# Substitutions in a minibinder against pheromone-binding protein 1

The target was pheromone-binding protein 1 from Ichneumonoidea.

Target sequence: MVRVILNYIFLGPLLQTFIVSAKLPDWVPAEIIDMAQGEKGRCMSEHGTTEDMINMVNEGNIPNDPKLTCYMFCLFESFSIIDEDGVLEYGMLTEMFPDDIKAKAESVLSGCAEQPGADNCEKVYKIATCVQSKSPDMWFMI

Starting binder: GPRELFREFLRKMARYKAAYILFLRSFLKRLRESGGKMTEEELEEERDLVRRFSRVMPRMMRRALRKFLRRLRRERRRRRRRR

In silico complex, binder last:
């Protein structure tokens, strides 16, 4: 239960829920899942991302490879949860979560939402590794 | 160009609107299919879900609009500099 809750926190609100879809919480609407699958396909095509790279993230190994890091930025941008400066809007992310996990999510994300980097792909990579360092199984990607 | 920027923005807004409308239809369908057998706790969970997504969707739309307007202003500045 804790691992499932923590995994919800760190992949972006809609995308996090889709990665947990074999054990989807019943609060995630199928219509949101469908939208995220379309955006996943687009972002993978734009950045040359493979399912193996995404699986690596979900196994706790976040590759520092633009094919993956730019994919992660592309997904967050497609849902308007990250700005042009690579800063994660974590308040909007956590607003989607049930109240019982919201405070934990805000605690971890508030410390990681803004990271240095030469571009937004690198910034998202550092956001992901920052979150992973605070809660090792928390960053999850579809 | 400005036309392409606007088209991208409209596609994003259409995606958000479609997802939200279908979400509300699905919620209403679940209420009808329950036949009134939901417990008060189950009903409150459904209401809370609707409240959360109803609060977030306008924020997503406003952020998309702000991004579009910033991109449009940058494009206008580039065109002025080309003369």
């Amino acid at each position: 239960m804790v691992r499932v809750i923590l995994n919800y926190i760190f992949l972006g609100p809609l995308l996090q829920t889709f990665i947990v879809s074999a054990k989807l919480p019943d609060w995630v609407p199928a219509e949101i899942i469908d939208m995220a699958q379309g955006e996943k396909g687009r972002c993978m095509s734009e950045h040359g991302t493979t399912e193996d790279m995404i699986n690596m993230v979900n196994e706790g190994n976040i590759p520092n490879d633009p094919k993956l890091t730019c994919y992660m930025f592309c997904l967050f941008e497609s849902f308007s949860i990250i700005d042009e400066d690579g800063v994660l809007e974590y308040g909007m992310l956590t607003e989607m979560f049930p109240d019982d996990i919201k405070a934990k999510a805000e605690s971890v994300l508030s410390g990681c939402a803004e990271q240095p980097g030469a571009d937004n792909c690198e910034k998202v990579y550092k956001i992901a590794t920052c979150v992973q360092s605070k809660s090792p199984d928390m960053w999850f990607m579809i | 160009g400005p036309r392409e920027l606007f088209r991208e923005f409209l596609r994003k807004m259409a995606r958000y609107k479609a997802a939200y409308i279908l979400f509300l239809r699905s919620f209403l369908k679940r209420l009808r299919e329950s036949g009134g057998k939901m417990t008060e706790e189950e009903l409150e969970e459904e209401r809370d879900l609707v409240r959360r997504f109803s609060r977030v969707m306008p924020r997503m739309m406003r952020r998309a609009l702000r991004k579009f307007l910033r991109r449009l202003r940058r494009e206008r500045r580039r065109r002025r500099r080309r003369r």

All structures and effects on binding here were computed predictions, presumably reasonable guesses, and none was measured.

## Trial 1: p.Phe23Asn + p.Leu49Phe

Binder Phe23, in helix 1, rested against target Pro29, while Leu49, in helix 2, grazed target Trp27. The pair was predicted to impair binding severely. No reliable binding pose emerged, perhaps because polar asparagine suited the proline poorly or the added ring crowded its neighbours. The starting design remained the current lead.

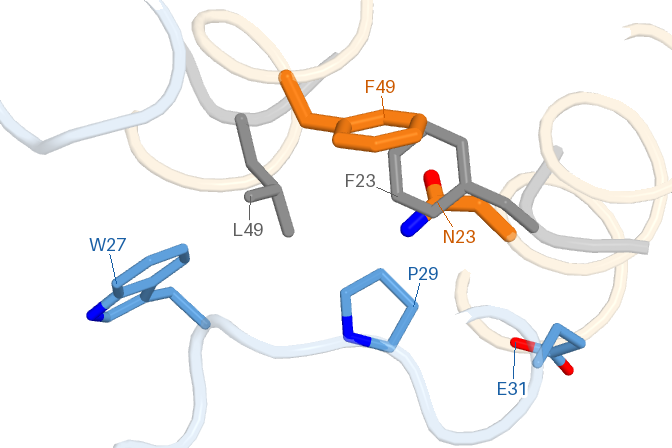
p.Phe23Asn + p.Leu49Phe overlaid on the earlier pose, with old side chains gray, new ones orange, and target Trp27, Pro29 and Glu31 blue. Here and below, any dashes link polar atoms that lie close in one sampled model; a bond that most other predictions lack is treated as absent in the text.

## Trial 2: p.Lys12Ser + p.Arg59Ser

Binder Lys12 (helix 1) formed a salt bridge with target Glu77, and Arg59 (helix 2) formed one with target Glu89. Predicted affinity was far lower. The variant could not be placed with confidence, plausibly because short, neutral serines could not replace those charge pairs.

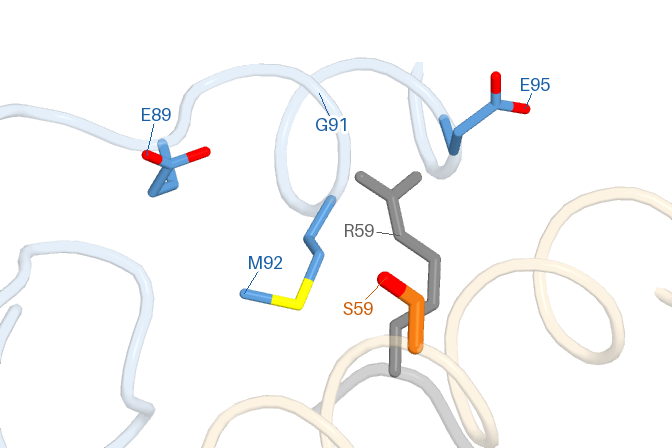
p.Arg59Ser beside target Glu89, Met92 and Glu95.

## Trial 3: p.Arg15Ser + p.Phe53Met

Binder Arg15 (helix 1) paired with target Glu39 and hydrogen-bonded to the backbone of target Ser78. Phe53 (helix 2) lay against target Pro29 and Ile32. These substitutions were predicted to destabilize the complex greatly. The pose became uncertain, and either the lost charge or the lost ring could have been responsible.

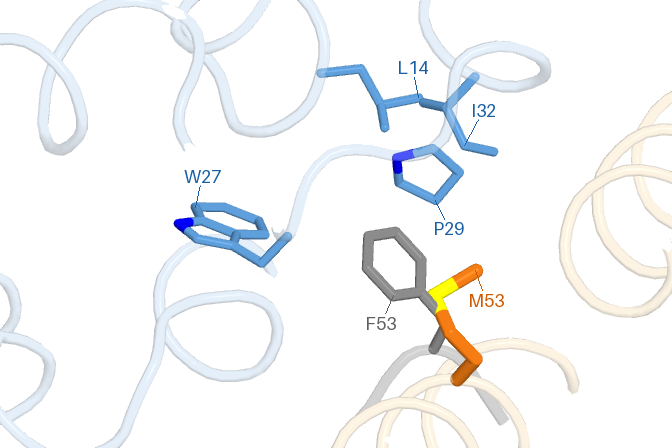
p.Phe53Met overlaid on the earlier pose, near target Trp27, Pro29 and Ile32.

## Trial 4: p.Arg52Lys

In helix 2, binder Arg52 leaned on target Met96 and Phe97 and hydrogen-bonded to their backbone. The substitution was expected to reduce affinity sharply. No dependable pose remained to show why lysine fared so poorly in this background.

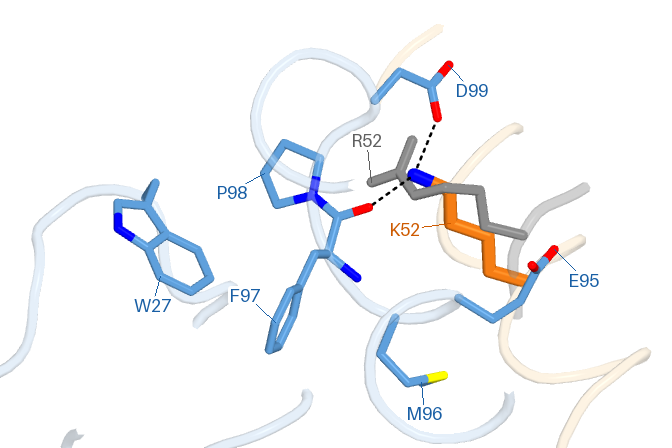
p.Arg52Lys beside target Met96, Phe97 and Asp99.

## Trial 5: p.Leu22Ala + p.Arg52Lys

Binder Leu22, in helix 1, only brushed target Glu31, while Arg52 held the backbone of target Met96 and Phe97. The combination was predicted to improve binding and became the current lead.

Lys52 kept the bond to target Phe97, touched target Glu95 and formed a salt bridge with target Asp99. Comparison with trial 4 pointed to Ala22 as the difference, yet it had no lasting target contact. It may have let the binder settle differently, but the contacts did not explain the reversal.

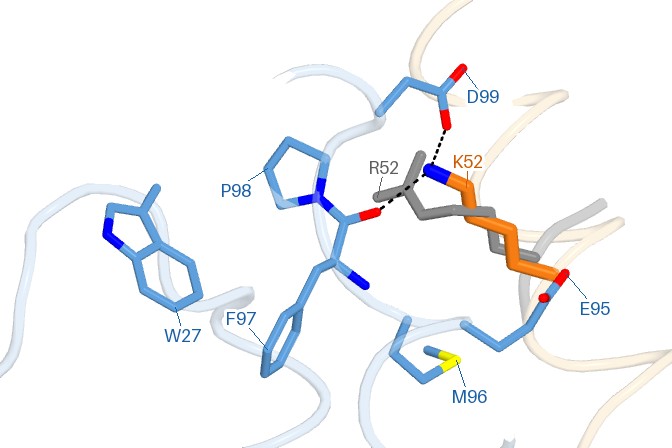
p.Arg52Lys among target Glu95, Phe97 and Asp99.

## Trial 6: p.Lys12Arg

Binder Lys12 engaged both the carboxylate and the backbone of target Glu77. Predicted affinity was higher with arginine, which was carried forward. Arg12 kept those interactions and added packing and a backbone hydrogen bond with target Ser78, probably because its guanidinium group could donate to several acceptors at once. Elsewhere, binder Ser26 gained a hydrogen bond to target Glu31.

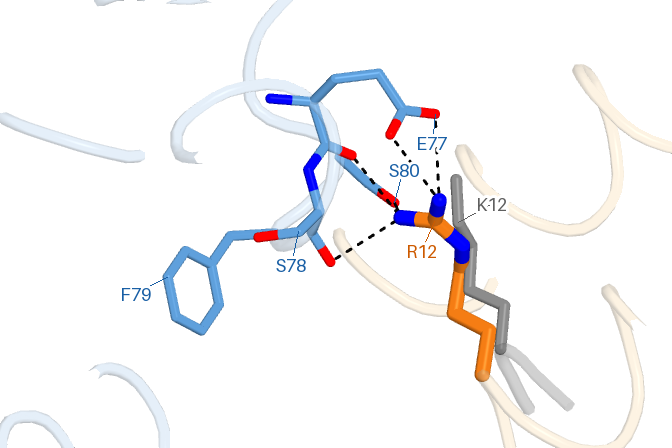
p.Lys12Arg beside target Glu77 and Ser78.

## Trial 7: p.Ala19His + p.Phe23Met + p.Arg70Met

In helix 1, binder Ala19 sat against target Met35 and Phe23 against target Glu31. Arg70, in helix 2, skimmed target Glu84. The set was predicted to diminish binding greatly.

His19 added contacts with target Glu39 and Phe79, Met23 still met target Glu31, and Met70 had no steady partner. However, binder Arg12 and Arg15 gave up contacts with target Ser78, suggesting that bulk at position 19 disturbed the helix's fit.

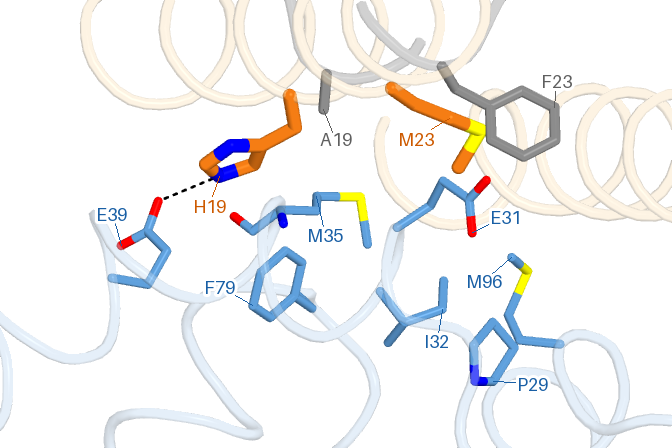
p.Ala19His + p.Phe23Met near target Glu31, Met35, Glu39 and Phe79.

## Trial 8: p.Arg63Tyr + p.Arg74Glu

In helix 2, binder Arg63 bonded to the backbone of target Ser80, paired with target Glu89 and touched target Met92. Arg74 formed a salt bridge with target Glu84. Predicted affinity was much lower than for the current lead. Tyr63 reached target Glu77, Ser80 and Asp83, while Glu74 made no lasting contact. Losing both salt bridges to this acidic surface was a likely cause.

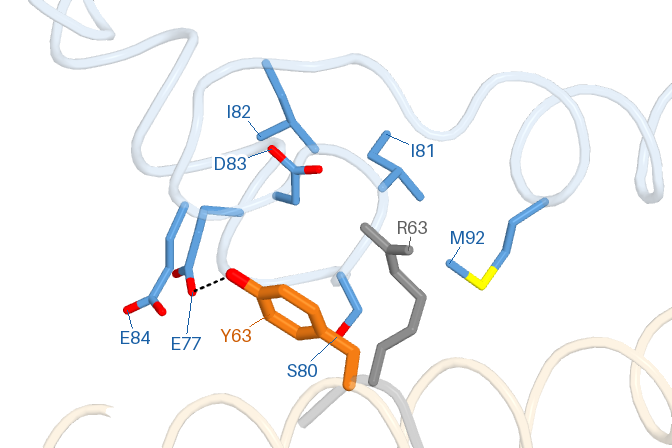
p.Arg63Tyr beside target Glu77, Ser80 and Asp83.

## Trial 9: p.Leu49Gln + p.Phe53Leu + p.Arg63Thr

In the current lead, Leu49 touched target Pro29, Phe53 touched target Met96, and Arg63 engaged target Ser80, Glu89 and Met92. The substitutions were predicted to destabilize the complex severely. No trustworthy pose was found, so any cost of poorer nonpolar packing could not be separated from that of removing arginine.

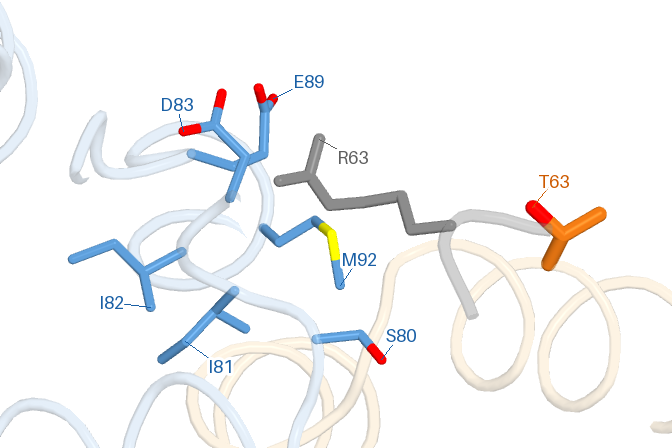
p.Arg63Thr overlaid on the earlier pose, near target Ser80, Glu89 and Met92.

## Trial 10: p.Arg12Lys + p.Lys29Arg + p.Pro58Val

Binder Arg12 held target Glu77 and Ser78, whereas Lys29 (helix 1) and Pro58 (helix 2) had no steady target partners. This variant was expected to reduce affinity. Lys12 kept target Glu77 but lost target Ser78, and the other new residues stayed out of contact. That mirrored trial 6, although the accompanying substitutions might also have contributed.

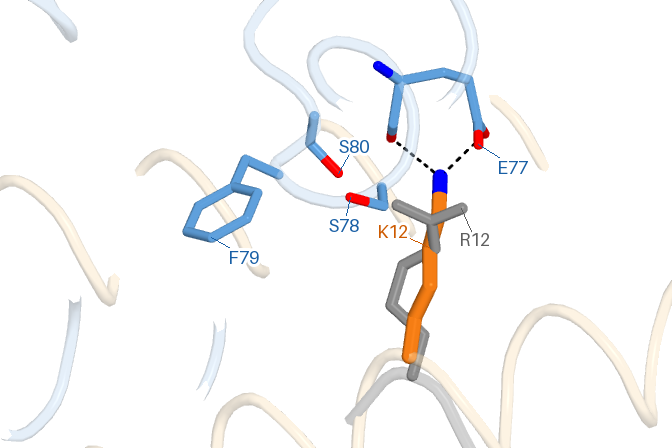
p.Arg12Lys beside target Glu77 and Ser78.

## Trial 11: p.Ser26Lys + p.Arg63Asp

Binder Ser26, in helix 1, hydrogen-bonded to target Glu31, and Arg63 linked target Ser80 and Glu89. The pair was predicted to impair binding heavily, leaving no convincing pose. Aspartate may have been repelled by target Glu89, and lysine may have been too long for serine's spot.

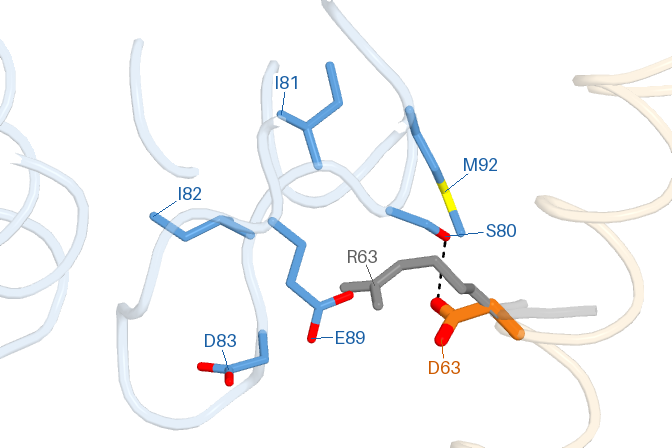
p.Arg63Asp near target Ser80, Asp83 and Glu89.

## Trial 12: p.Ala19Gln

The methyl group of binder Ala19 rested on target Met35. With glutamine, predicted affinity was far lower. Gln19 reached target Phe79 and hydrogen-bonded to target Glu39, but binder Arg12 lost its hold on target Ser78, and binder Arg15 approached the similarly charged target Arg42. As in trial 7, a larger residue seemed to gain contacts at its neighbours' expense.

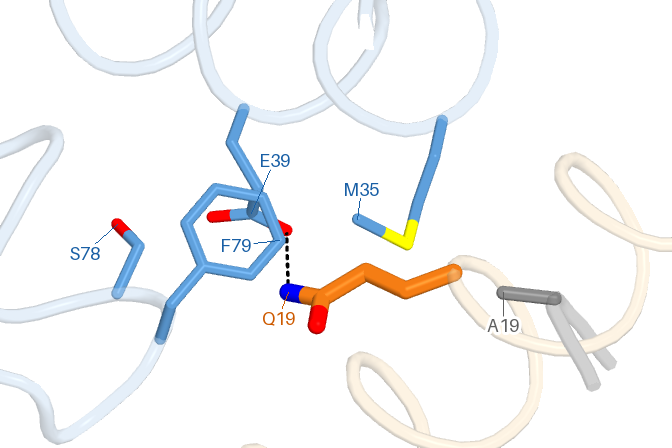
p.Ala19Gln among target Met35, Glu39, Ser78 and Phe79.

## Trial 13: p.Arg59Leu

Binder Arg59 paired with target Glu89 and lay along target Met92. Predicted affinity was essentially unchanged, and the current lead was kept. Leu59 retained only the methionine contact, which suggested that this salt bridge was dispensable.

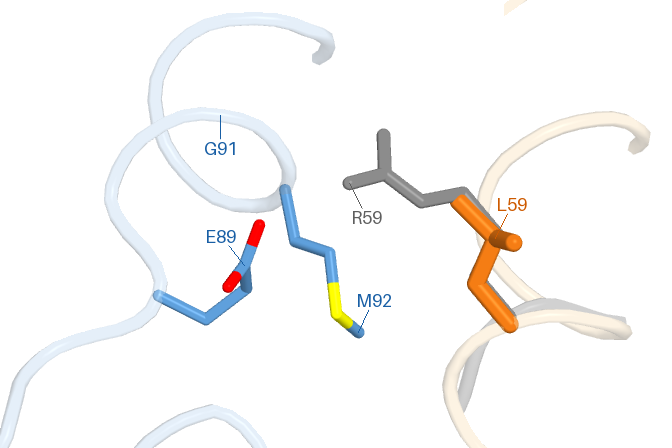
p.Arg59Leu beside target Glu89 and Met92.

## Trial 14: p.Arg59Gln + p.Lys67Ala

Binder Arg59 and Lys67, both in helix 2, formed salt bridges with target Glu89 and Glu77, respectively. Binding was predicted to stay about the same, and neither substitution was adopted. Gln59 still touched target Met92, while Ala67 merely grazed target Glu84. Binder Arg63 and Arg12, which paired with the same glutamates, may have made the lost bridges redundant.

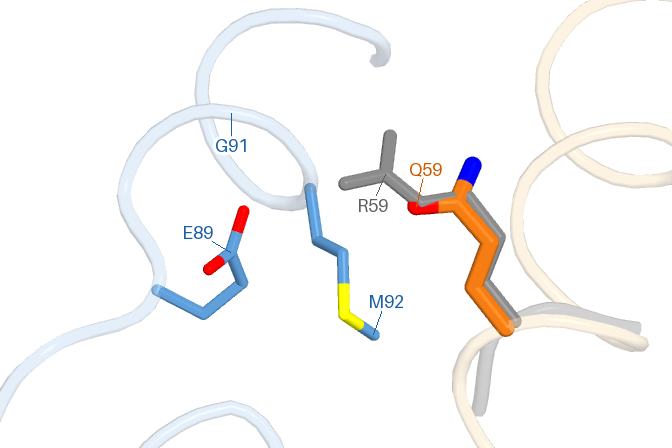
p.Arg59Gln beside target Glu89 and Met92.

## Trial 15: p.Arg59Glu + p.Arg63Met

Both binder arginines contacted target Glu89 and Met92, and Arg63 also bonded to the backbone of target Ser80. Replacing them was predicted to diminish binding. Both new residues still touched target Met92, but the salt bridges and backbone bond vanished. Target Glu89 lost both positive partners and gained an acidic neighbour, a plausible source of the penalty.

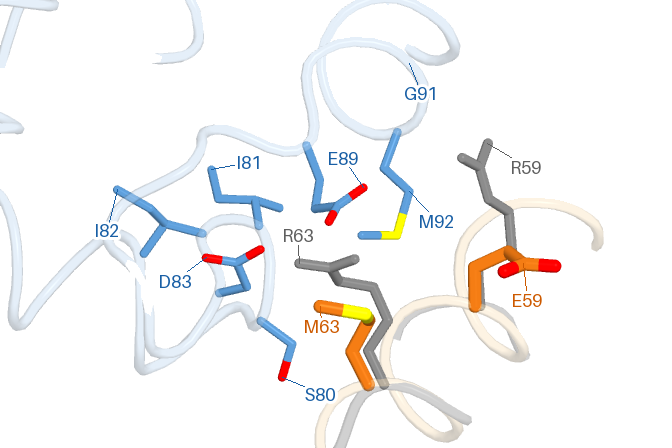
p.Arg59Glu + p.Arg63Met near target Ser80, Glu89 and Met92.

## Trial 16: p.Phe53Val + p.Ser54Lys + p.Val56Phe

Along helix 2, binder Phe53 touched target Met96, Ser54 had no steady partner, and Val56 met target Glu95 and Met96. The set was predicted to boost binding and became the current lead.

Phe56 nestled among target Phe79, Ile81, Met92 and Met96, Val53 touched target Met35 and Met96, and Lys54 stayed free. Moving the ring one helical turn probably filled this hydrophobic patch better, although no substitution was tested alone.

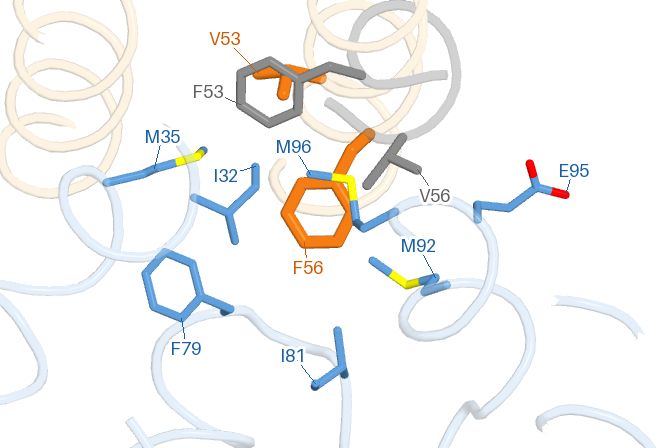
p.Phe53Val + p.Val56Phe among target Met35, Phe79, Ile81, Met92 and Met96.

## The final design and what the predictions favored

The best design came from trial 16 and carried p.Lys12Arg + p.Leu22Ala + p.Arg52Lys + p.Phe53Val + p.Ser54Lys + p.Val56Phe. Its predicted affinity was far higher than the starting binder's, and its interface was modelled with confidence.

Final binder: GPRELFREFLRRMARYKAAYIAFLRSFLKRLRESGGKMTEEELEEERDLVRKVKRFMPRMMRRALRKFLRRLRRERRRRRRRR

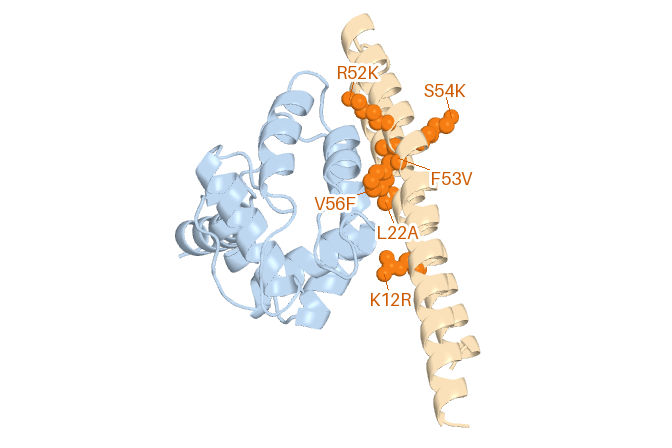
The whole final complex, with the target pale blue, the binder pale orange and side chains differing from the start as orange spheres.

The predictions favored a nonpolar centre bordered by positive side chains. In the centre, binder Phe56 and the smaller Val53 covered the target's methionine-rich patch, while binder Phe23 and Leu49 packed around target Ile32.

At the border, they favored basic residues that reached both a carboxylate and the target backbone. These were binder Arg12 at target Glu77 and Ser78, and binder Lys52 at target Phe97 and Asp99, the latter favored only alongside binder Ala22. Binder Arg63, bonded to target Ser80, also looked worth keeping: every variant replacing it had lower predicted affinity, though each carried other substitutions. Binder position 59 tolerated leucine or glutamine, and position 67 tolerated alanine.

The predictions argued against enlarging binder Ala19, even for an extra hydrogen bond. Less directly, since the evidence came from combined substitutions, they disfavored polar replacements for binder Phe23 and Leu49, removing binder Arg15, and placing acidic residues opposite target Glu84 and Glu89.